# Design review: an antibody Fv against a bacterial Rieske domain-containing protein

Target, a bacterial Rieske domain-containing protein (residues written without a prefix): MSEYTKVASLSELSSGEMKMVTVDEEDILLANVGGTIHAVSDLCSHADASLSDGYIEEGEVECPLHGSRFNLATGEALNLPADEPLKVYEIKVEGDDILVRIT

Starting Fv (heavy chain H: and light chain L:, each numbered sequentially): VH: QVQLVQSGAEVKKPGASVKVSCKASGYTFTSYRIHWVRQAPGQGLEWIGYINPNYGSTYYNQKFKNRVTMTRDTSTSTAYMELSRLRSEDTAVYYCARRDYIESAGVYIFAIWGQGTTLTVSS VL: DIQMTQSPSSLSASVGDRVTITCKASQSITINGISFLNWYQQKPGKAPKLLIYAASTLQSGVPSRFSGSGSGTDFTLTISPVQAEDFATYYCQQTVRSPYTFGAGTKLELK

All structures and binding outcomes here are computed predictions, and none has been measured in the lab.

## The light-chain loops

Step 1 combines L:N32R with L:R97S, and predicted affinity decreases sharply. In the starting design, L:N32 of CDR-L1 hydrogen-bonds to the backbone of target Y89 and I91, while L:R97 of CDR-L3 only grazes E76. The variant cannot be placed reliably on the target, so its contacts offer no explanation. The start remains the working design.

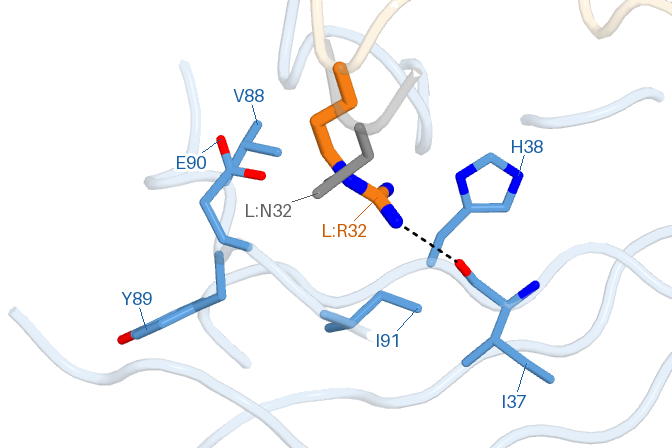
L:N32R, with the old side chain in gray, the new one in orange and target residues including Y89, E90 and I91 in blue. Dashes in these pictures mark polar contacts in a single prediction; some don't hold up in repeat predictions, and the text doesn't count them.

Step 2, L:R97G with L:S98Y, ranks far worse. L:S98 hydrogen-bonds to target E76 through both backbone and side chain. Tyrosine may be too bulky there, or glycine may loosen the loop, but the modelled complex is too uncertain to tell. Neither edit is kept.

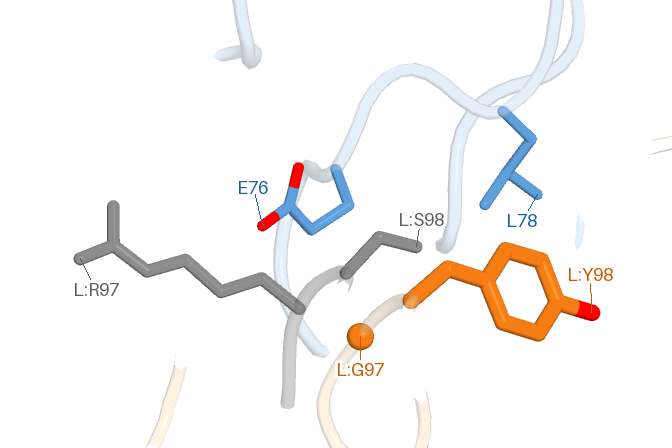
L:S98Y and L:R97G beside target E76 and L78.

## CDR-H2, CDR-H3 and CDR-L1

In step 3, H:S57D is predicted to be beneficial. This CDR-H2 serine has no stable contact with the target, whereas aspartate forms a salt bridge with R69 and rests against N79. The gain plausibly comes from giving R69 an acidic partner, since it starts out close to the like charge of H:R33. H:S57D joins the working design.

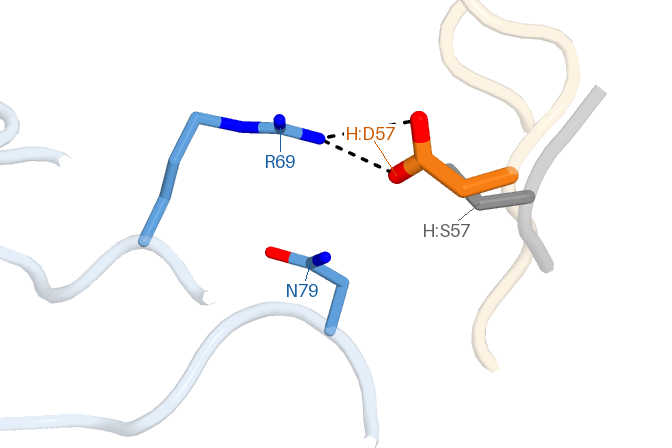
H:S57D with target R69 and N79.

Step 4 pairs H:Y101N with L:N32L, and the variant is predicted to bind more weakly. The CDR-H3 tyrosine lies across target V33, E58 and G59, and asparagine exchanges that coverage for a hydrogen bond to the E58 backbone. Leucine at L:32 still touches E90 but cannot make the side-chain hydrogen bonds to Y89 and I91. Either loss could matter, and both edits are dropped.

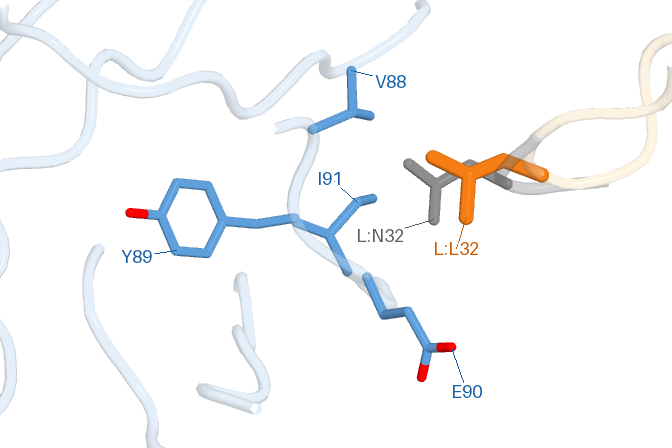
L:N32L alongside target V88, Y89, E90 and I91.

With H:G106S in step 5, predicted affinity increases. Glycine only brushes target A73, and serine adds similarly faint contact with T36 and H38. These contacts hardly explain the gain, although replacing a flexible glycine may steady CDR-H3. The working design now carries H:S57D and H:G106S.

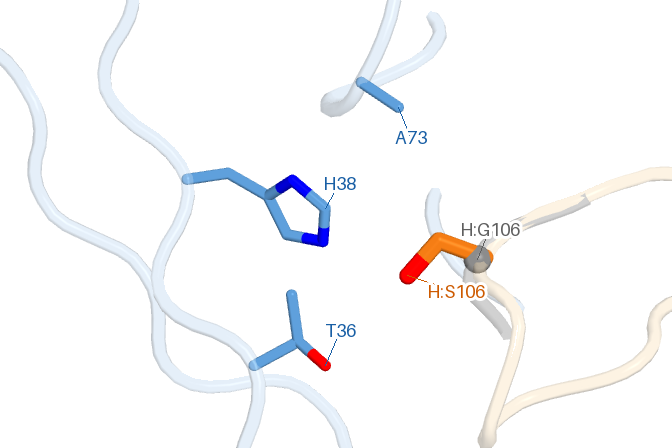
H:G106S near target T36, H38 and A73.

Step 6, L:I34L, is predicted to be neutral. Isoleucine makes no lasting target contact and leucine just reaches A73, as befits a conservative swap at the edge of the interface. The working design keeps isoleucine.

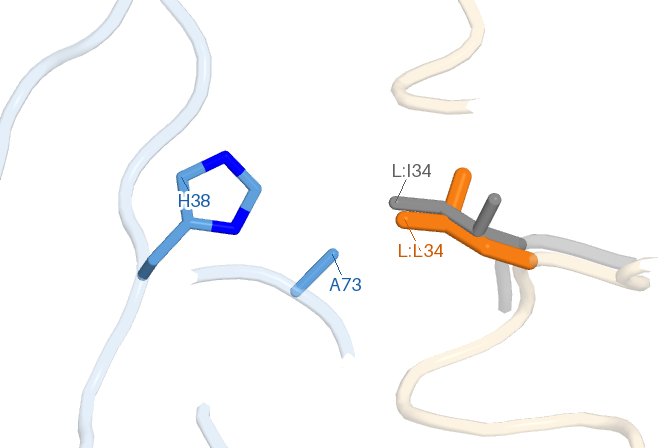
L:I34L with target H38 and A73.

Step 7 makes L:N32R alone, and it ranks far worse. Arginine lies along target V88, E90 and I91 and hydrogen-bonds to the I37 backbone, but gives up the bonds to the Y89 and I91 backbone. The backbone hydrogen bond from L:V96 to T74 also disappears, suggesting that the longer side chain shifts how the light chain sits. L:N32 stays.

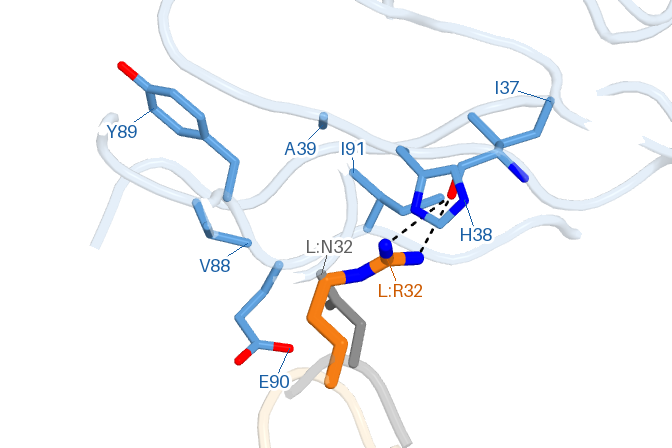
L:N32R among target residues I37 to A39 and V88 to I91.

H:Y101F, in step 8, leaves predicted affinity about the same. Phenylalanine covers target V33, E58 and G59 just as tyrosine does, so the hydroxyl appears dispensable. A new hydrogen bond between H:S106 and H38 brings no evident advantage, and the edit is not carried forward.

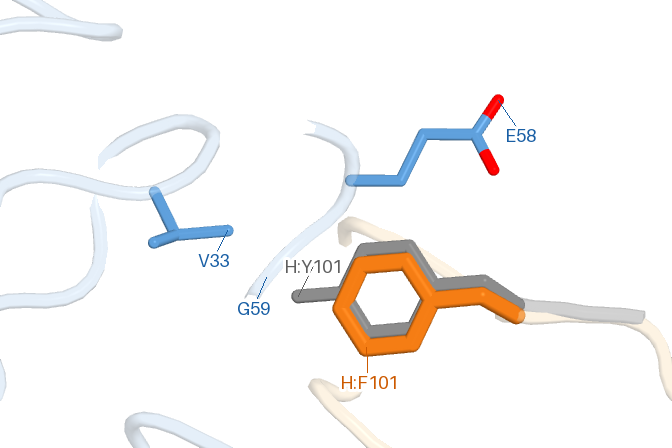
H:Y101F with target V33, E58 and G59.

Step 9, H:Y101H, is predicted to be deleterious. Histidine stays against target E58 and hydrogen-bonds to its backbone, but loses V33 and G59. A smaller, more polar ring seems a poor substitute for the broad nonpolar face of tyrosine or phenylalanine. The working design is unchanged.

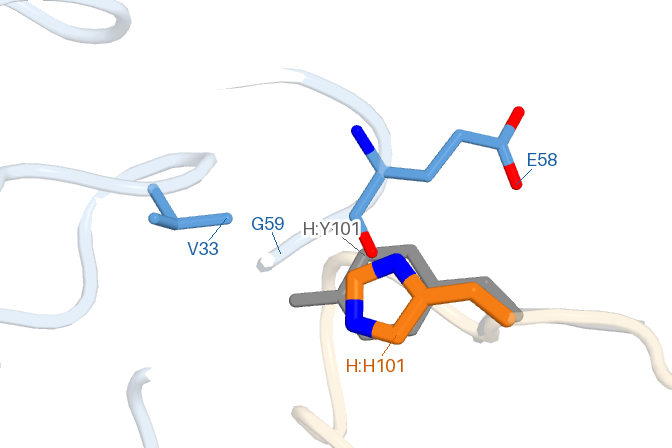
H:Y101H beside target V33, E58 and G59.

## Around target E76, E58 and E60

Step 10 joins H:Y55S to L:Y100R, and predicted affinity decreases. Serine loses the contact that H:Y55 makes with target R69. L:Y100 both leans on E76 and hydrogen-bonds to it, and arginine replaces these interactions with a salt bridge. Both edits remove an aromatic contact, so the cost cannot be assigned to either, and neither is kept.

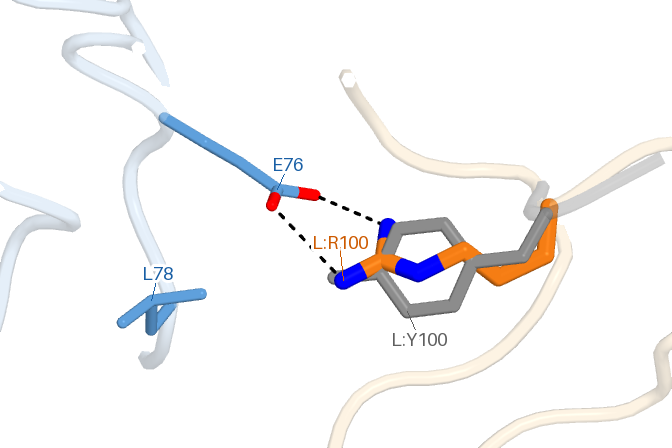
L:Y100R with target E76 and L78.

With H:Y101T and L:F36S in step 11, the Fv is predicted to bind far more weakly. Threonine retains only a trace of contact with target E58. Serine scarcely reaches T74, where L:F36 covers both A73 and T74. New CDR-H3 hydrogen bonds to H38 and G59 apparently cannot offset the combined loss of aromatic surface, and the pair is discarded.

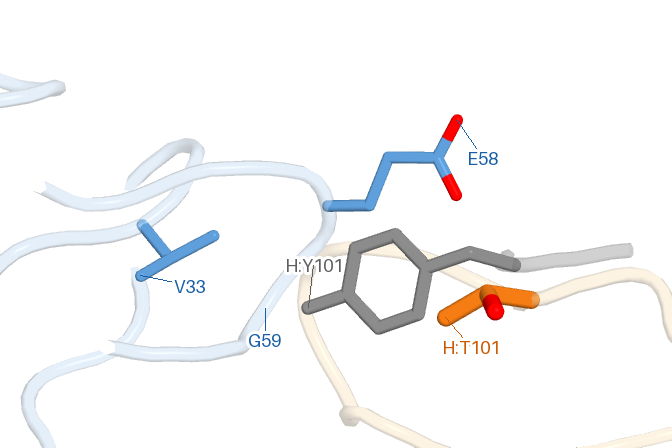
H:Y101T near target V33, E58 and G59.

Step 12, H:R99Q with L:S98A, ranks better. Glutamine gives up the arginine's salt bridge to target E60 and only skims that residue. Alanine loses the serine's side-chain hydrogen bond to E76 but preserves the backbone one. The contacts do not explain the improvement, and neither edit is tested alone. Both enter the working design.

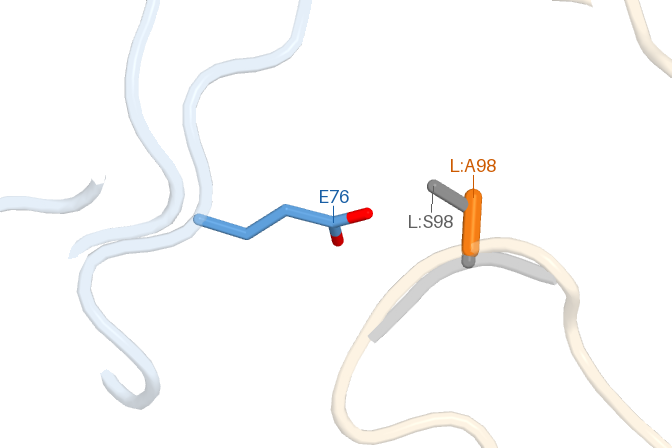
L:S98A beside target E76.

## The CDR-L1 and CDR-H3 contacts

In step 13, L:N32K causes a large decrease in predicted affinity. Lysine settles against target V88 and E90 without the hydrogen bonds to the Y89 and I91 backbone, and L:V96 again loses its bond to T74. As with arginine, a long basic chain seems unable to replace a short amide, even beside an acidic residue. The edit is rejected.

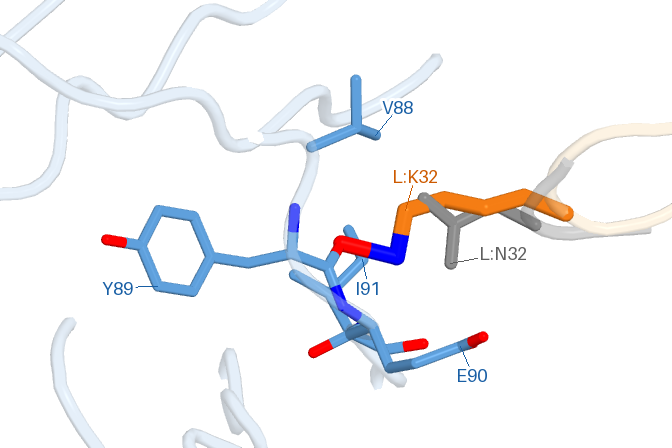
L:N32K alongside target V88, Y89, E90 and I91.

The H:Y101K variant of step 14 is predicted to bind more weakly. Tyrosine now rests on target E58 and G59. Lysine keeps the E58 contact and adds a salt bridge to it, but leaves G59, while H:E103 comes away from V33 and G34. Charge pairing appears less useful here than the ring, which is retained.

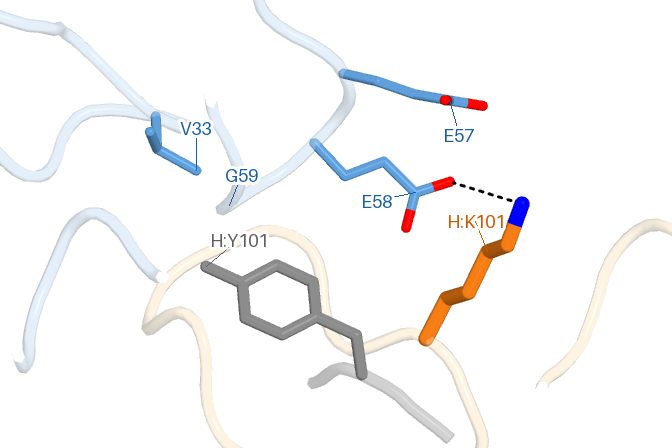
H:Y101K with target V33, E57, E58 and G59.

Step 15 introduces H:E103Q and H:Y108L, and the pair ranks far worse. Glutamine preserves the contacts with target V33 and G34. Leucine loses the tyrosine's hydrogen bonds to E60 and N71 and finds no consistent partner. This points toward H:108, though removing the charge at H:103 may contribute. Both edits are set aside.

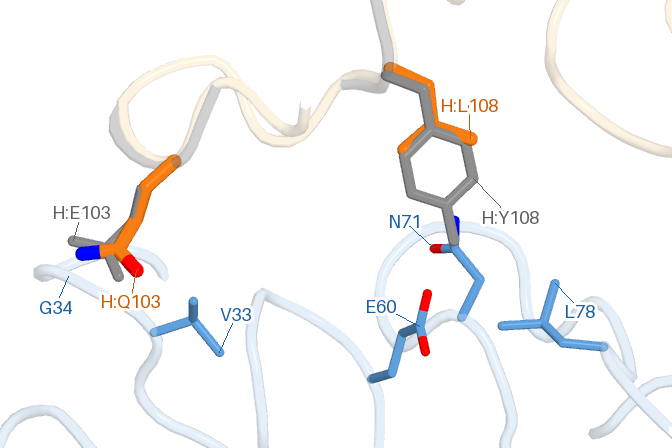
H:E103Q and H:Y108L with target V33, G34, E60, N71 and L78.

Step 16, H:Y108F, is predicted to be deleterious. Removing just the hydroxyl eliminates the hydrogen bonds to target E60 and N71, leaving a glancing contact with N71. Unlike H:Y101, this tyrosine appears to depend on its polar tip, and it stays in the working design.

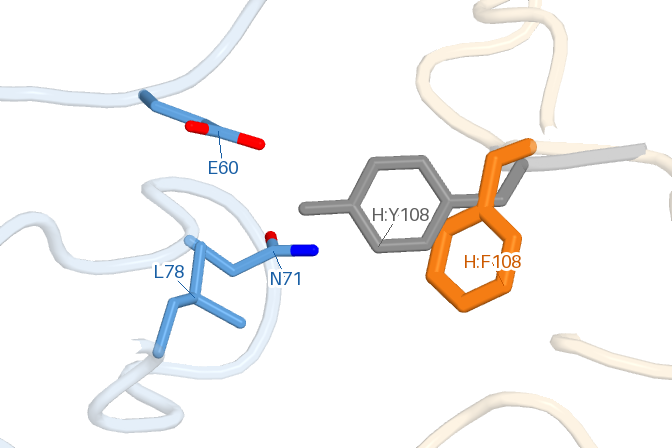
H:Y108F near target E60, N71 and L78.

With H:S106L in step 17, predicted affinity decreases. Leucine presses against target T36 and H38, which serine only brushes, but H:E103 loses V33 and G34. The added bulk may displace the neighboring part of the loop. Serine is kept.

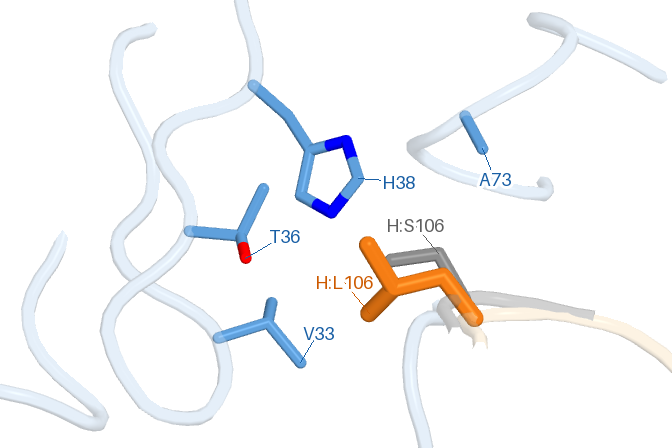
H:S106L among target V33, T36, H38 and A73.

## The interface as a whole

The best design carries H:S57D, H:R99Q, H:G106S and L:S98A. It ranks far better than the start, and its interface is predicted with confidence.

Best design: VH: QVQLVQSGAEVKKPGASVKVSCKASGYTFTSYRIHWVRQAPGQGLEWIGYINPNYGDTYYNQKFKNRVTMTRDTSTSTAYMELSRLRSEDTAVYYCARQDYIESASVYIFAIWGQGTTLTVSS VL: DIQMTQSPSSLSASVGDRVTITCKASQSITINGISFLNWYQQKPGKAPKLLIYAASTLQSGVPSRFSGSGSGTDFTLTISPVQAEDFATYYCQQTVRAPYTFGAGTKLELK

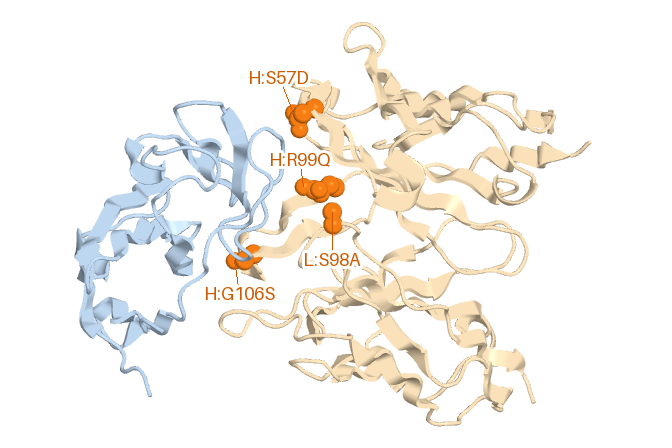
The final complex, with the target in pale blue, the binder in pale orange and side chains that differ from the start as orange spheres.

The predictions favor three anchors, each supported by single edits. L:32 calls for asparagine, whose short amide bonds to the backbone of target Y89 and I91. H:108 calls for tyrosine, with its hydroxyl reaching E60 and N71. H:101 suits a broad aromatic ring over E58 and G59, either tyrosine or phenylalanine.

Around these, the predictions prefer serine to glycine or leucine at H:106. They also favor aspartate at H:57, although the final model shows it against N79 without the R69 salt bridge. H:Q99 and L:A98 are supported only as a pair. L:F36 over A73 and T74, and L:Y100 at E76, are reasonable to preserve, but their evidence also comes from paired edits. The final model further includes the H:R33 salt bridge to E60 and the H:Y50 hydrogen bond to the L78 backbone, both untested.

The changes to avoid are long basic residues at L:32, smaller polar or charged replacements for H:Y101, loss of the H:Y108 hydroxyl and bulk at H:106. Although the site is rich in glutamate, every variant that introduces arginine or lysine is predicted to bind more weakly.